# Mutating a nanobody against a Nitrospira carrier domain

The target was a carrier domain-containing protein from Nitrospira sp., possibly just one domain of it.

Target sequence: MPSKDDLTRAILQIIGETLVAKDLTAQGLELDSPVDSSLGLDSLDWAAVVVRIELETGIDPFAEGTIGRLKTVSDLIDLYVKAAV

Starting nanobody, numbered sequentially along the chain: QVQLQESGGGLVQAGGSLRLSCAGSGRGSSIEKMAWFRQAPGKEREFVSSINKSGTLIVYRDSVKGRFTIARDNAANAVYLQMNSLKPEDTAVYYCAANVGGDDYEYWGQGTQVTVSS

Structure prediction before any mutation:
Amino acid sequence: MPSKDDLTRAILQIIGETLVAKDLTAQGLELDSPVDSSLGLDSLDWAAVVVRIELETGIDPFAEGTIGRLKTVSDLIDLYVKAAV
Amino acid sequence: QVQLQESGGGLVQAGGSLRLSCAGSGRGSSIEKMAWFRQAPGKEREFVSSINKSGTLIVYRDSVKGRFTIARDNAANAVYLQMNSLKPEDTAVYYCAANVGGDDYEYWGQGTQVTVSS
């Protein structure tokens, strides 16, 4: 089972690689950073991030049904942490 | 209920500098995130830079990183773009955009022309 630290590292790496692929540099990307268009990533970019997290971790975040509102990177990580249990 | 007005555009020779300003009015204190976009003739509008309310998260398009600096004055509800080492490729209409809590930029200025001659 991946730890919260393992998921944090993986998810931040995936977001960072997505930014690089889009020719963007973010300064100050943190756990409280938004998961929205303010990073220059559109909804397709975020969908690709989610798909990649599942492929790399094997965790299906929809296994427990309804997902709450996701505003930050921390919210995204917590989604996968809860789904891993 | 937020209005944005850009200023500071103009004609400048390659290698020169310009400072763009964008002032928010109306309910400008509700602005969370601010950004600059640009659109060259015949091209799609493209992201240039963004800054969050606290100034702790800043994003640049790689082609402007190191040449452009975004800054924000929350007391003035304003964002600035210092553009140095300008290139003809930077020629575009520059738009200010703002977000008041939604997922996308909801408010846009009318744009200011920047023309960089060789």

All structures and binding effects here are computed estimates, which only experiments could confirm.

## 1. Ile58 to Pro

Changing Ile58 to Pro in the nanobody's CDR2 loop sent computed binding down sharply. Ile58 had formed a backbone-to-backbone hydrogen bond with target Gln27, and the variant could not be placed reliably on the target. Proline lacks an amide hydrogen and restricts the backbone, either of which could have spoiled this pairing with a target strand. The starting design remained the incumbent, the design to beat.

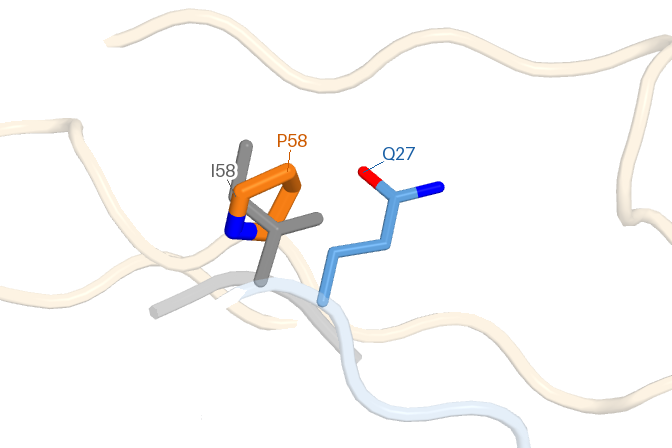
Ile58 to Pro, overlaid on the earlier pose near target Gln27, with the old side chain gray, the new one orange and target residues blue. In every panel, a dashed line is a polar contact in that particular model; the text follows the consensus of the predictions, so the two can differ.

## 2. Asn52 to Arg

Mutating Asn52 to Arg, also in CDR2, was predicted to be harmful. Asn52 had no stable contact, and the longer arginine only grazed target Asp32, Ser33 and Pro34, forming no salt bridge. A like-charge encounter between nanobody Asp103 and target Asp36 also disappeared. These contacts do not explain the decline, and the mutation was dropped.

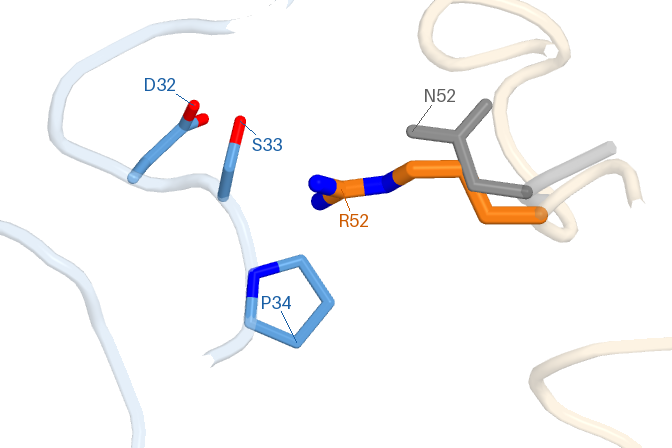
Asn52 to Arg beside target Asp32, Ser33 and Pro34.

## 3. Leu57 to Val, Asp103 to Val, Asp104 to Gln

With Leu57 to Val in CDR2, plus Asp103 to Val and Asp104 to Gln in CDR3, the nanobody was predicted to bind far worse. Leu57 had rested against target Pro34 and Leu39, while both aspartates had hydrogen-bonded to target Ser37, Asp103 through its backbone. No dependable pose emerged. Shortening the leucine may have loosened a hydrophobic contact, but the CDR3 changes could also have been responsible.

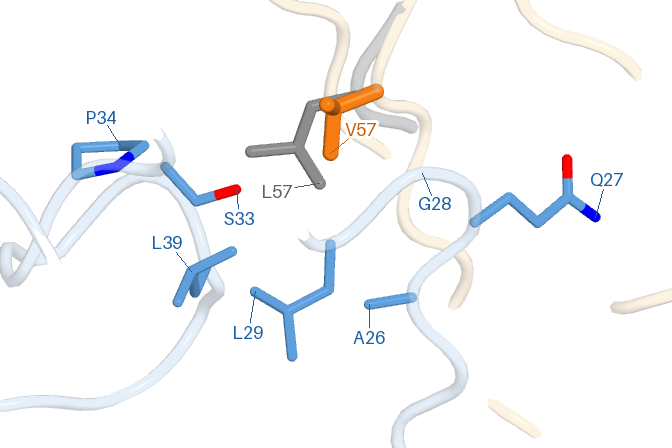
Leu57 to Val, overlaid on the earlier pose near target residues including Pro34 and Leu39.

## 4. Leu57 to Lys, Val59 to Gly, Asp103 to Ile

Combining Leu57 to Lys, Val59 to Gly and Asp103 to Ile made binding much less likely, by the model. Val59 had lain against target Ala26 and Leu39, sharing the latter with Leu57. Adding a charge and removing a side chain plausibly undid this greasy patch, though the change at Asp103 clouds the picture. The variant's position was uncertain, and the incumbent stayed.

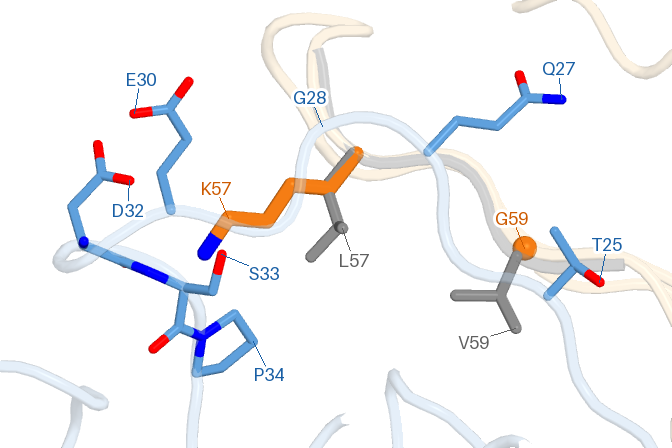
Leu57 to Lys and Val59 to Gly, overlaid on the earlier pose near target Thr25, Gln27 and Pro34.

## 5. Gly102 to Pro

Replacing Gly102 with Pro in CDR3 raised computed binding. The glycine had only brushed target Asp36, whereas proline sat against target Arg69. Next door, nanobody Asp103 lost its backbone-to-backbone hydrogen bond with target Ser37, but also escaped the like charge of Asp36. A stiffer loop, the new contact and less repulsion may each have helped. This variant became the incumbent.

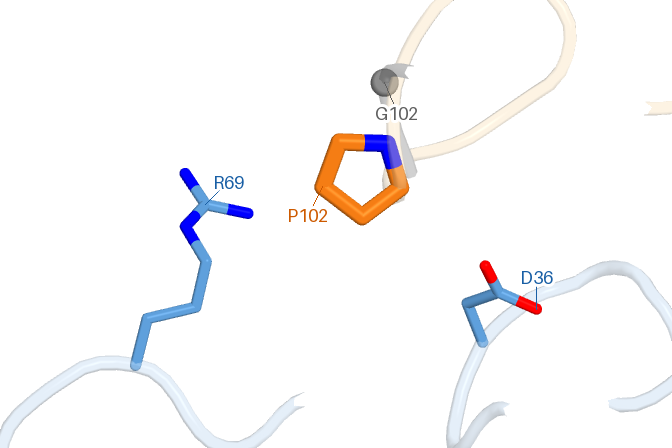
Gly102 to Pro with target Asp36 and Arg69.

## 6. Lys33 to Ser, Val100 to Leu, Gly101 to Pro

Lys33 to Ser in CDR1, together with Val100 to Leu and Gly101 to Pro in CDR3, was predicted to be helpful. Lys33 had formed a salt bridge with target Asp36 and leaned on target Ser38; serine merely skimmed Ser38. Nanobody Asp103 also lost a salt bridge it had been making with target Arg69, and positions 100 and 101 had no lasting contact before or after.

The contacts therefore do not account for the gain. Further stiffening of CDR3 is one possibility, but no mutation was tested alone. All three were carried into the new incumbent.

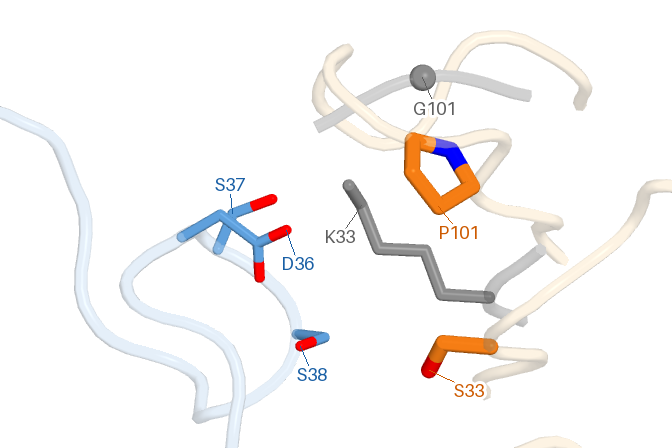
Lys33 to Ser and Gly101 to Pro near target Asp36, Ser37 and Ser38.

## 7. Tyr105 to Gly

Computed binding fell steeply when Tyr105 in CDR3 became Gly. The tyrosine had lain against target Ser37 and Ser38, and the variant found no convincing placement. Glycine both removes the side chain and frees the backbone, so lost contact, a floppier loop or both could have been the cause. The mutation was discarded.

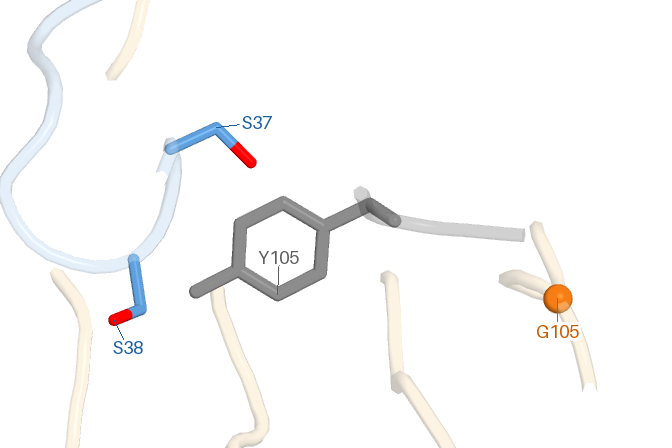
Tyr105 to Gly, overlaid on the earlier pose beside target Ser37 and Ser38.

## 8. Val59 to Tyr, Pro102 to Lys

The variant carrying Val59 to Tyr and Pro102 to Lys was predicted to bind much worse, and its pose was unresolved. Tyrosine may have been too bulky for the space valine filled against target Ala26 and Leu39. Pro102 had no persistent contact in the incumbent, but replacing it could have relaxed CDR3. Neither mutation was kept.

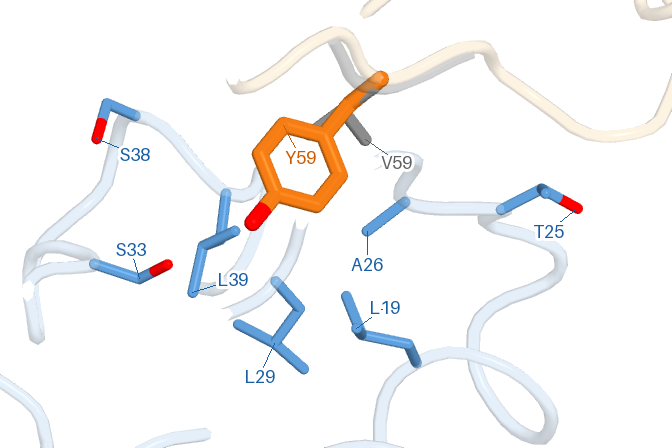
Val59 to Tyr, overlaid on the earlier pose near target residues including Ala26 and Leu39.

## 9. Leu57 to Ala, Val59 to Ile, Asn99 to Gln

Leu57 to Ala, Val59 to Ile and Asn99 to Gln were together predicted to be very harmful. Asn99, in CDR3, had only glancing contact with target Asp36 and Ser37. The CDR2 pair stayed nonpolar but changed shape over target Leu39, with one side chain shrinking and the other growing. That may have spoiled the fit, although there was no trustworthy pose to confirm it.

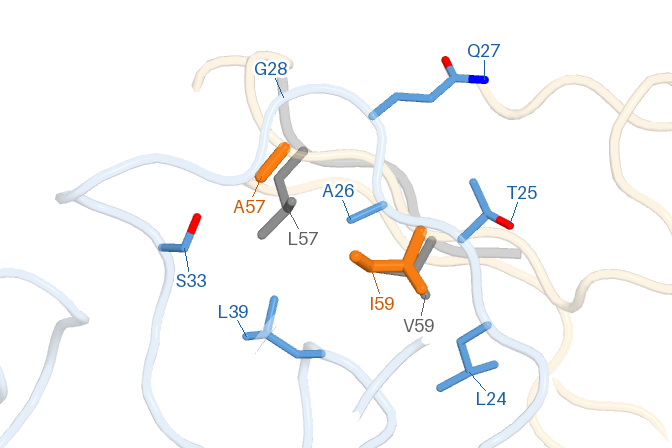
Val59 to Ile and Leu57 to Ala near target residues including Ala26 and Leu39.

## 10. Leu57 to Phe

On its own, Leu57 to Phe drove computed binding far down. Phenylalanine kept leucine's contacts with target Pro34 and Leu39 and also reached target Ala26, Gln27, Gly28, Leu29 and Ser33. Touching more of the target was no advantage here, perhaps because the rigid ring crowded a site that leucine fitted comfortably. The incumbent kept Leu57.

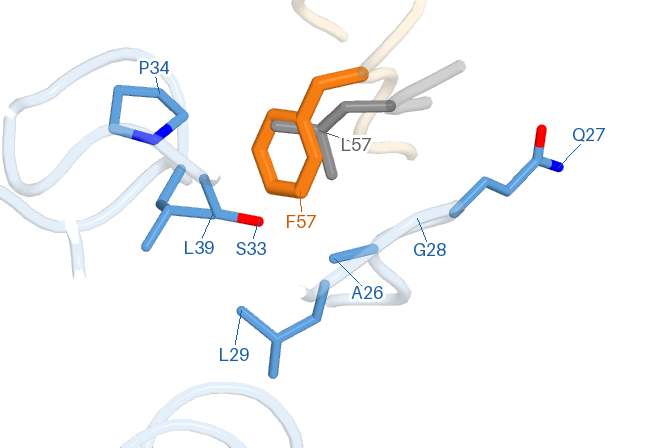
Leu57 to Phe among target Ala26, Gln27, Gly28, Leu29, Ser33, Pro34 and Leu39.

## 11. Leu57 to Ile, Val59 to Leu

Pairing Leu57 to Ile with Val59 to Leu left the nanobody far less likely to bind, by the model. The original residues had covered target Ala26, Pro34 and Leu39, while the variant had no well-defined pose. Both swaps preserved hydrophobicity, which suggests that branching and length mattered at one or both positions. The pair was set aside.

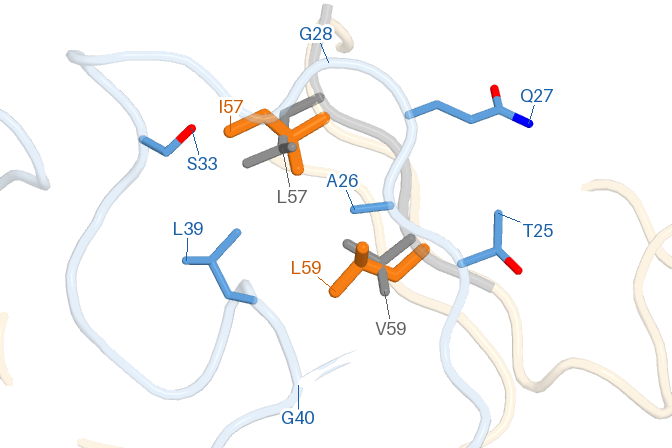
Leu57 to Ile and Val59 to Leu near target residues including Ala26 and Leu39.

## 12. Ser33 to Pro, Ser50 to Phe, Leu57 to Ala

Changing the nanobody's Ser33 to Pro, Ser50 to Phe and Leu57 to Ala caused a large drop in computed binding. Ser50, in CDR2, had hydrogen-bonded to the backbone of target Ser38, which a phenylalanine side chain cannot do. Alanine also offered less to target Pro34 and Leu39, and proline may have distorted CDR1. The model could not settle on a pose, and the causes could not be separated.

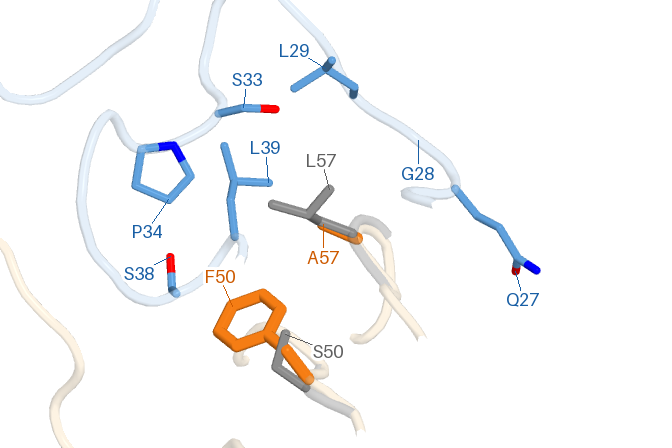
Leu57 to Ala and Ser50 to Phe, overlaid on the earlier pose near target Pro34, Ser38 and Leu39.

## 13. Ser33 to Glu, Tyr105 to Val

With Ser33 to Glu and Tyr105 to Val, the nanobody was predicted to bind far worse and lacked a credible pose. Glutamate put a negative charge where lysine had once paired with target Asp36, so repulsion is plausible. Valine, meanwhile, removed the ring that had met target Ser37 and Ser38. The incumbent was unchanged.

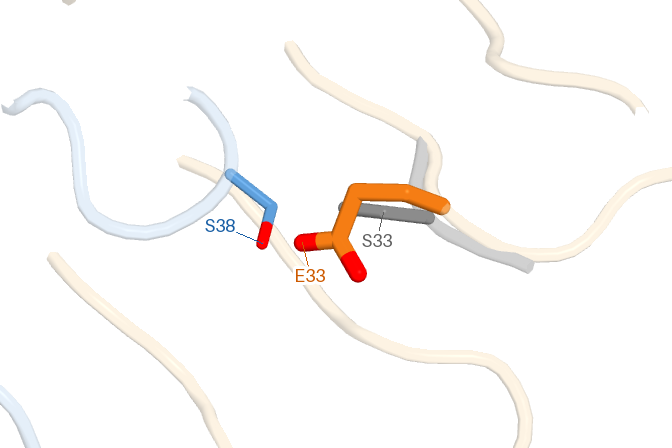
Nanobody Ser33 to Glu, overlaid on the earlier pose beside target Ser38.

## 14. Ser50 to Leu, Val59 to Glu

Ser50 to Leu combined with Val59 to Glu was predicted to be strongly harmful. Leucine removed the hydroxyl that had bonded to the backbone of target Ser38, and glutamate brought charge to the nonpolar contact with target Ala26 and Leu39. Either mismatch could explain why the variant could not be positioned with any certainty, and both were dropped.

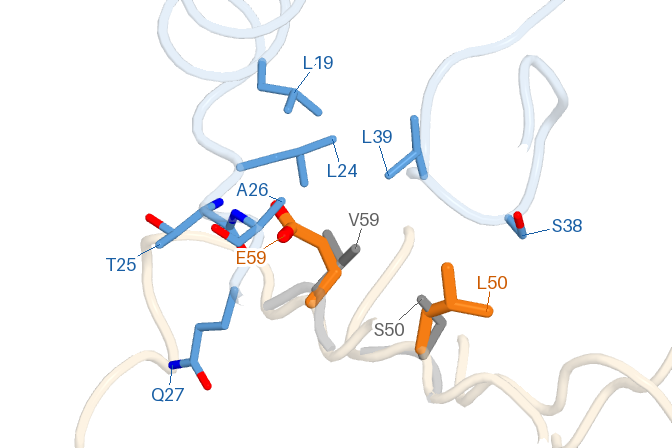
Val59 to Glu and Ser50 to Leu, overlaid on the earlier pose near target Ala26, Ser38 and Leu39.

## 15. Pro102 to Asp, Asp104 to Pro, Tyr105 to Gly

Rewriting CDR3 with Pro102 to Asp, Asp104 to Pro and Tyr105 to Gly lowered computed binding greatly. Asp104 had touched and hydrogen-bonded to target Ser37, and Tyr105 had met Ser37 and Ser38. In the variant the nanobody shifted, and none of the mutated positions held a stable contact. Tyr105 to Gly had been very damaging alone, so it may have been enough here.

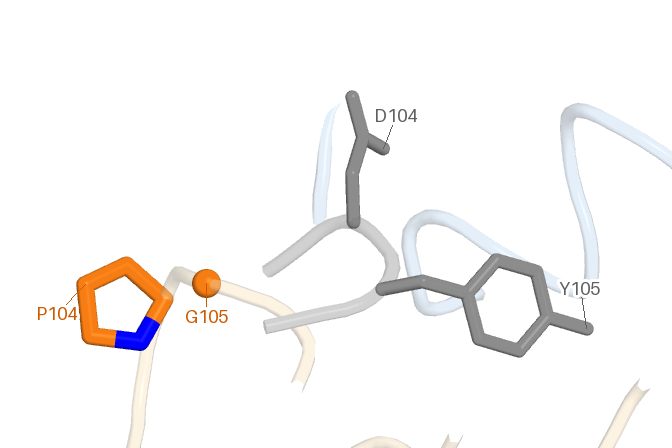
Asp104 to Pro and Tyr105 to Gly, with the old nanobody overlaid on the new pose and no target residue close enough to draw.

## 16. Leu57 to Met, Ile58 to Val, Val59 to Asn

A variant with Leu57 to Met, Ile58 to Val and Val59 to Asn was much less likely to bind, by the model, and its placement was unreliable. Valine could in principle keep the backbone hydrogen bond to target Gln27. Suspicion therefore falls more on its neighbors, a flexible methionine and a polar asparagine replacing the side chains that had covered target Leu39. None was retained.

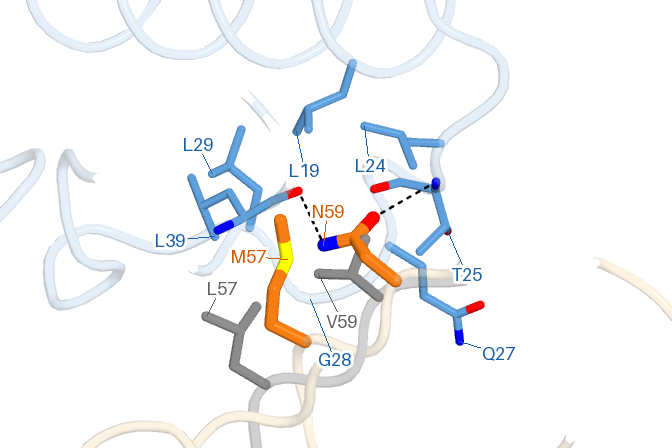
Leu57 to Met and Val59 to Asn near target residues including Gln27 and Leu39.

## 17. Ser33 to Tyr, Ser50 to Leu

Computed binding dropped heavily with the nanobody mutations Ser33 to Tyr and Ser50 to Leu. Both serines had sat by target Ser38, the first touching it lightly and the second hydrogen-bonding to its backbone. The larger side chains probably crowded this spot, and leucine could not supply the bond. No clear pose resulted, and the incumbent held.

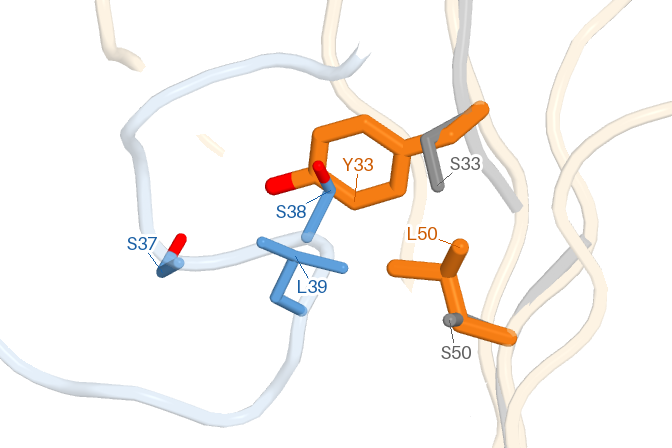
Ser33 to Tyr and Ser50 to Leu, overlaid on the earlier pose near target Ser37, Ser38 and Leu39.

## 18. Ser33 to Ala, Tyr105 to Pro

With Ser33 to Ala and Tyr105 to Pro, the nanobody was predicted to bind better. Alanine, like serine, just brushed target Ser38, while proline gave up tyrosine's contacts with target Ser37 and Ser38. Elsewhere in CDR3, Leu100 now nestled against Ser37 and hydrogen-bonded to it through its backbone.

Proline may have held the loop in a useful shape that glycine or valine at 105 could not, although the alanine's share is unknown. This variant became the incumbent.

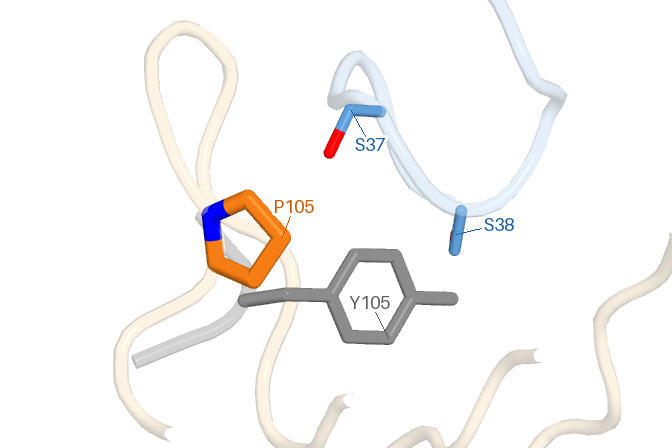
Tyr105 to Pro with target Ser37 and Ser38.

## 19. Leu57 to Phe, Asp103 to Asn

Leu57 to Phe together with Asp103 to Asn was predicted to be very harmful. In the incumbent, Leu57 still met target Pro34 and Leu39, and Asp103 hydrogen-bonded to target Ser43. The variant had no dependable pose. Asparagine can still form hydrogen bonds, and phenylalanine had already fared badly alone, making it the likelier cause. Neither was kept.

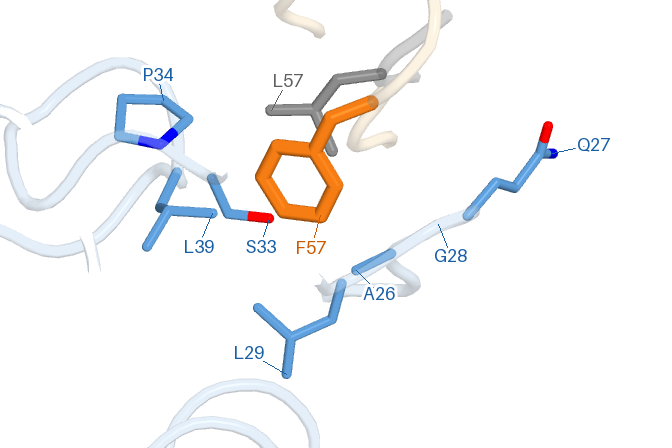
Leu57 to Phe near target residues including Leu29, Pro34 and Leu39.

## The final design and what the target wants

Variant 18 was the best overall, with a confidently modelled interface and far better predicted binding than the start. Its accumulated mutations were Lys33 to Ala, Val100 to Leu, Gly101 to Pro, Gly102 to Pro and Tyr105 to Pro.

Final sequence: QVQLQESGGGLVQAGGSLRLSCAGSGRGSSIEAMAWFRQAPGKEREFVSSINKSGTLIVYRDSVKGRFTIARDNAANAVYLQMNSLKPEDTAVYYCAANLPPDDPEYWGQGTQVTVSS

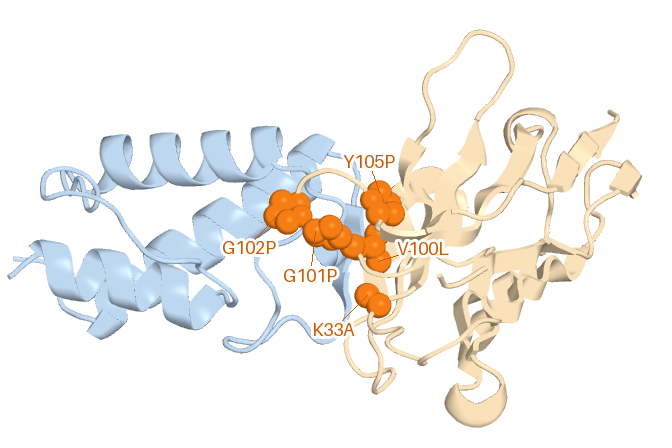
The final complex, with the target pale blue, the nanobody pale orange and side chains that differ from the start shown as orange spheres.

The predictions favor preserving the nanobody's backbone pairing along the target's edge: Ile58 with Gln27, Tyr60 with Thr25 and Asp62 with Asp23. Framework residues Phe47, against target Leu24 and Gly40, and Lys65, against target Thr25, completed this side. Of these positions only 58 was mutated, and it should not be proline.

They also favor a closely fitted hydrophobic pair, with Leu57 on target Pro34 and Leu39, and Val59 on target Leu24, Ala26 and Leu39. Every variant that altered either did much worse, though only Leu57 to Phe was tested alone. Near target Ser38, small residues looked best: Ser50 for its hydrogen bond, and Ala or Ser at nanobody position 33, whose original salt bridge was dispensable.

In CDR3, the predictions favor a proline-rich loop in which Leu100 and Pro101 offer backbone hydrogen bonds to target Ser37, Pro102 meets target Asp36 and Ser43, and Asp103 hydrogen-bonds to Ser43. They argue against glycine at 105, bulk at 33 or 50, arginine at 52, and aromatic or charged side chains at 57 and 59.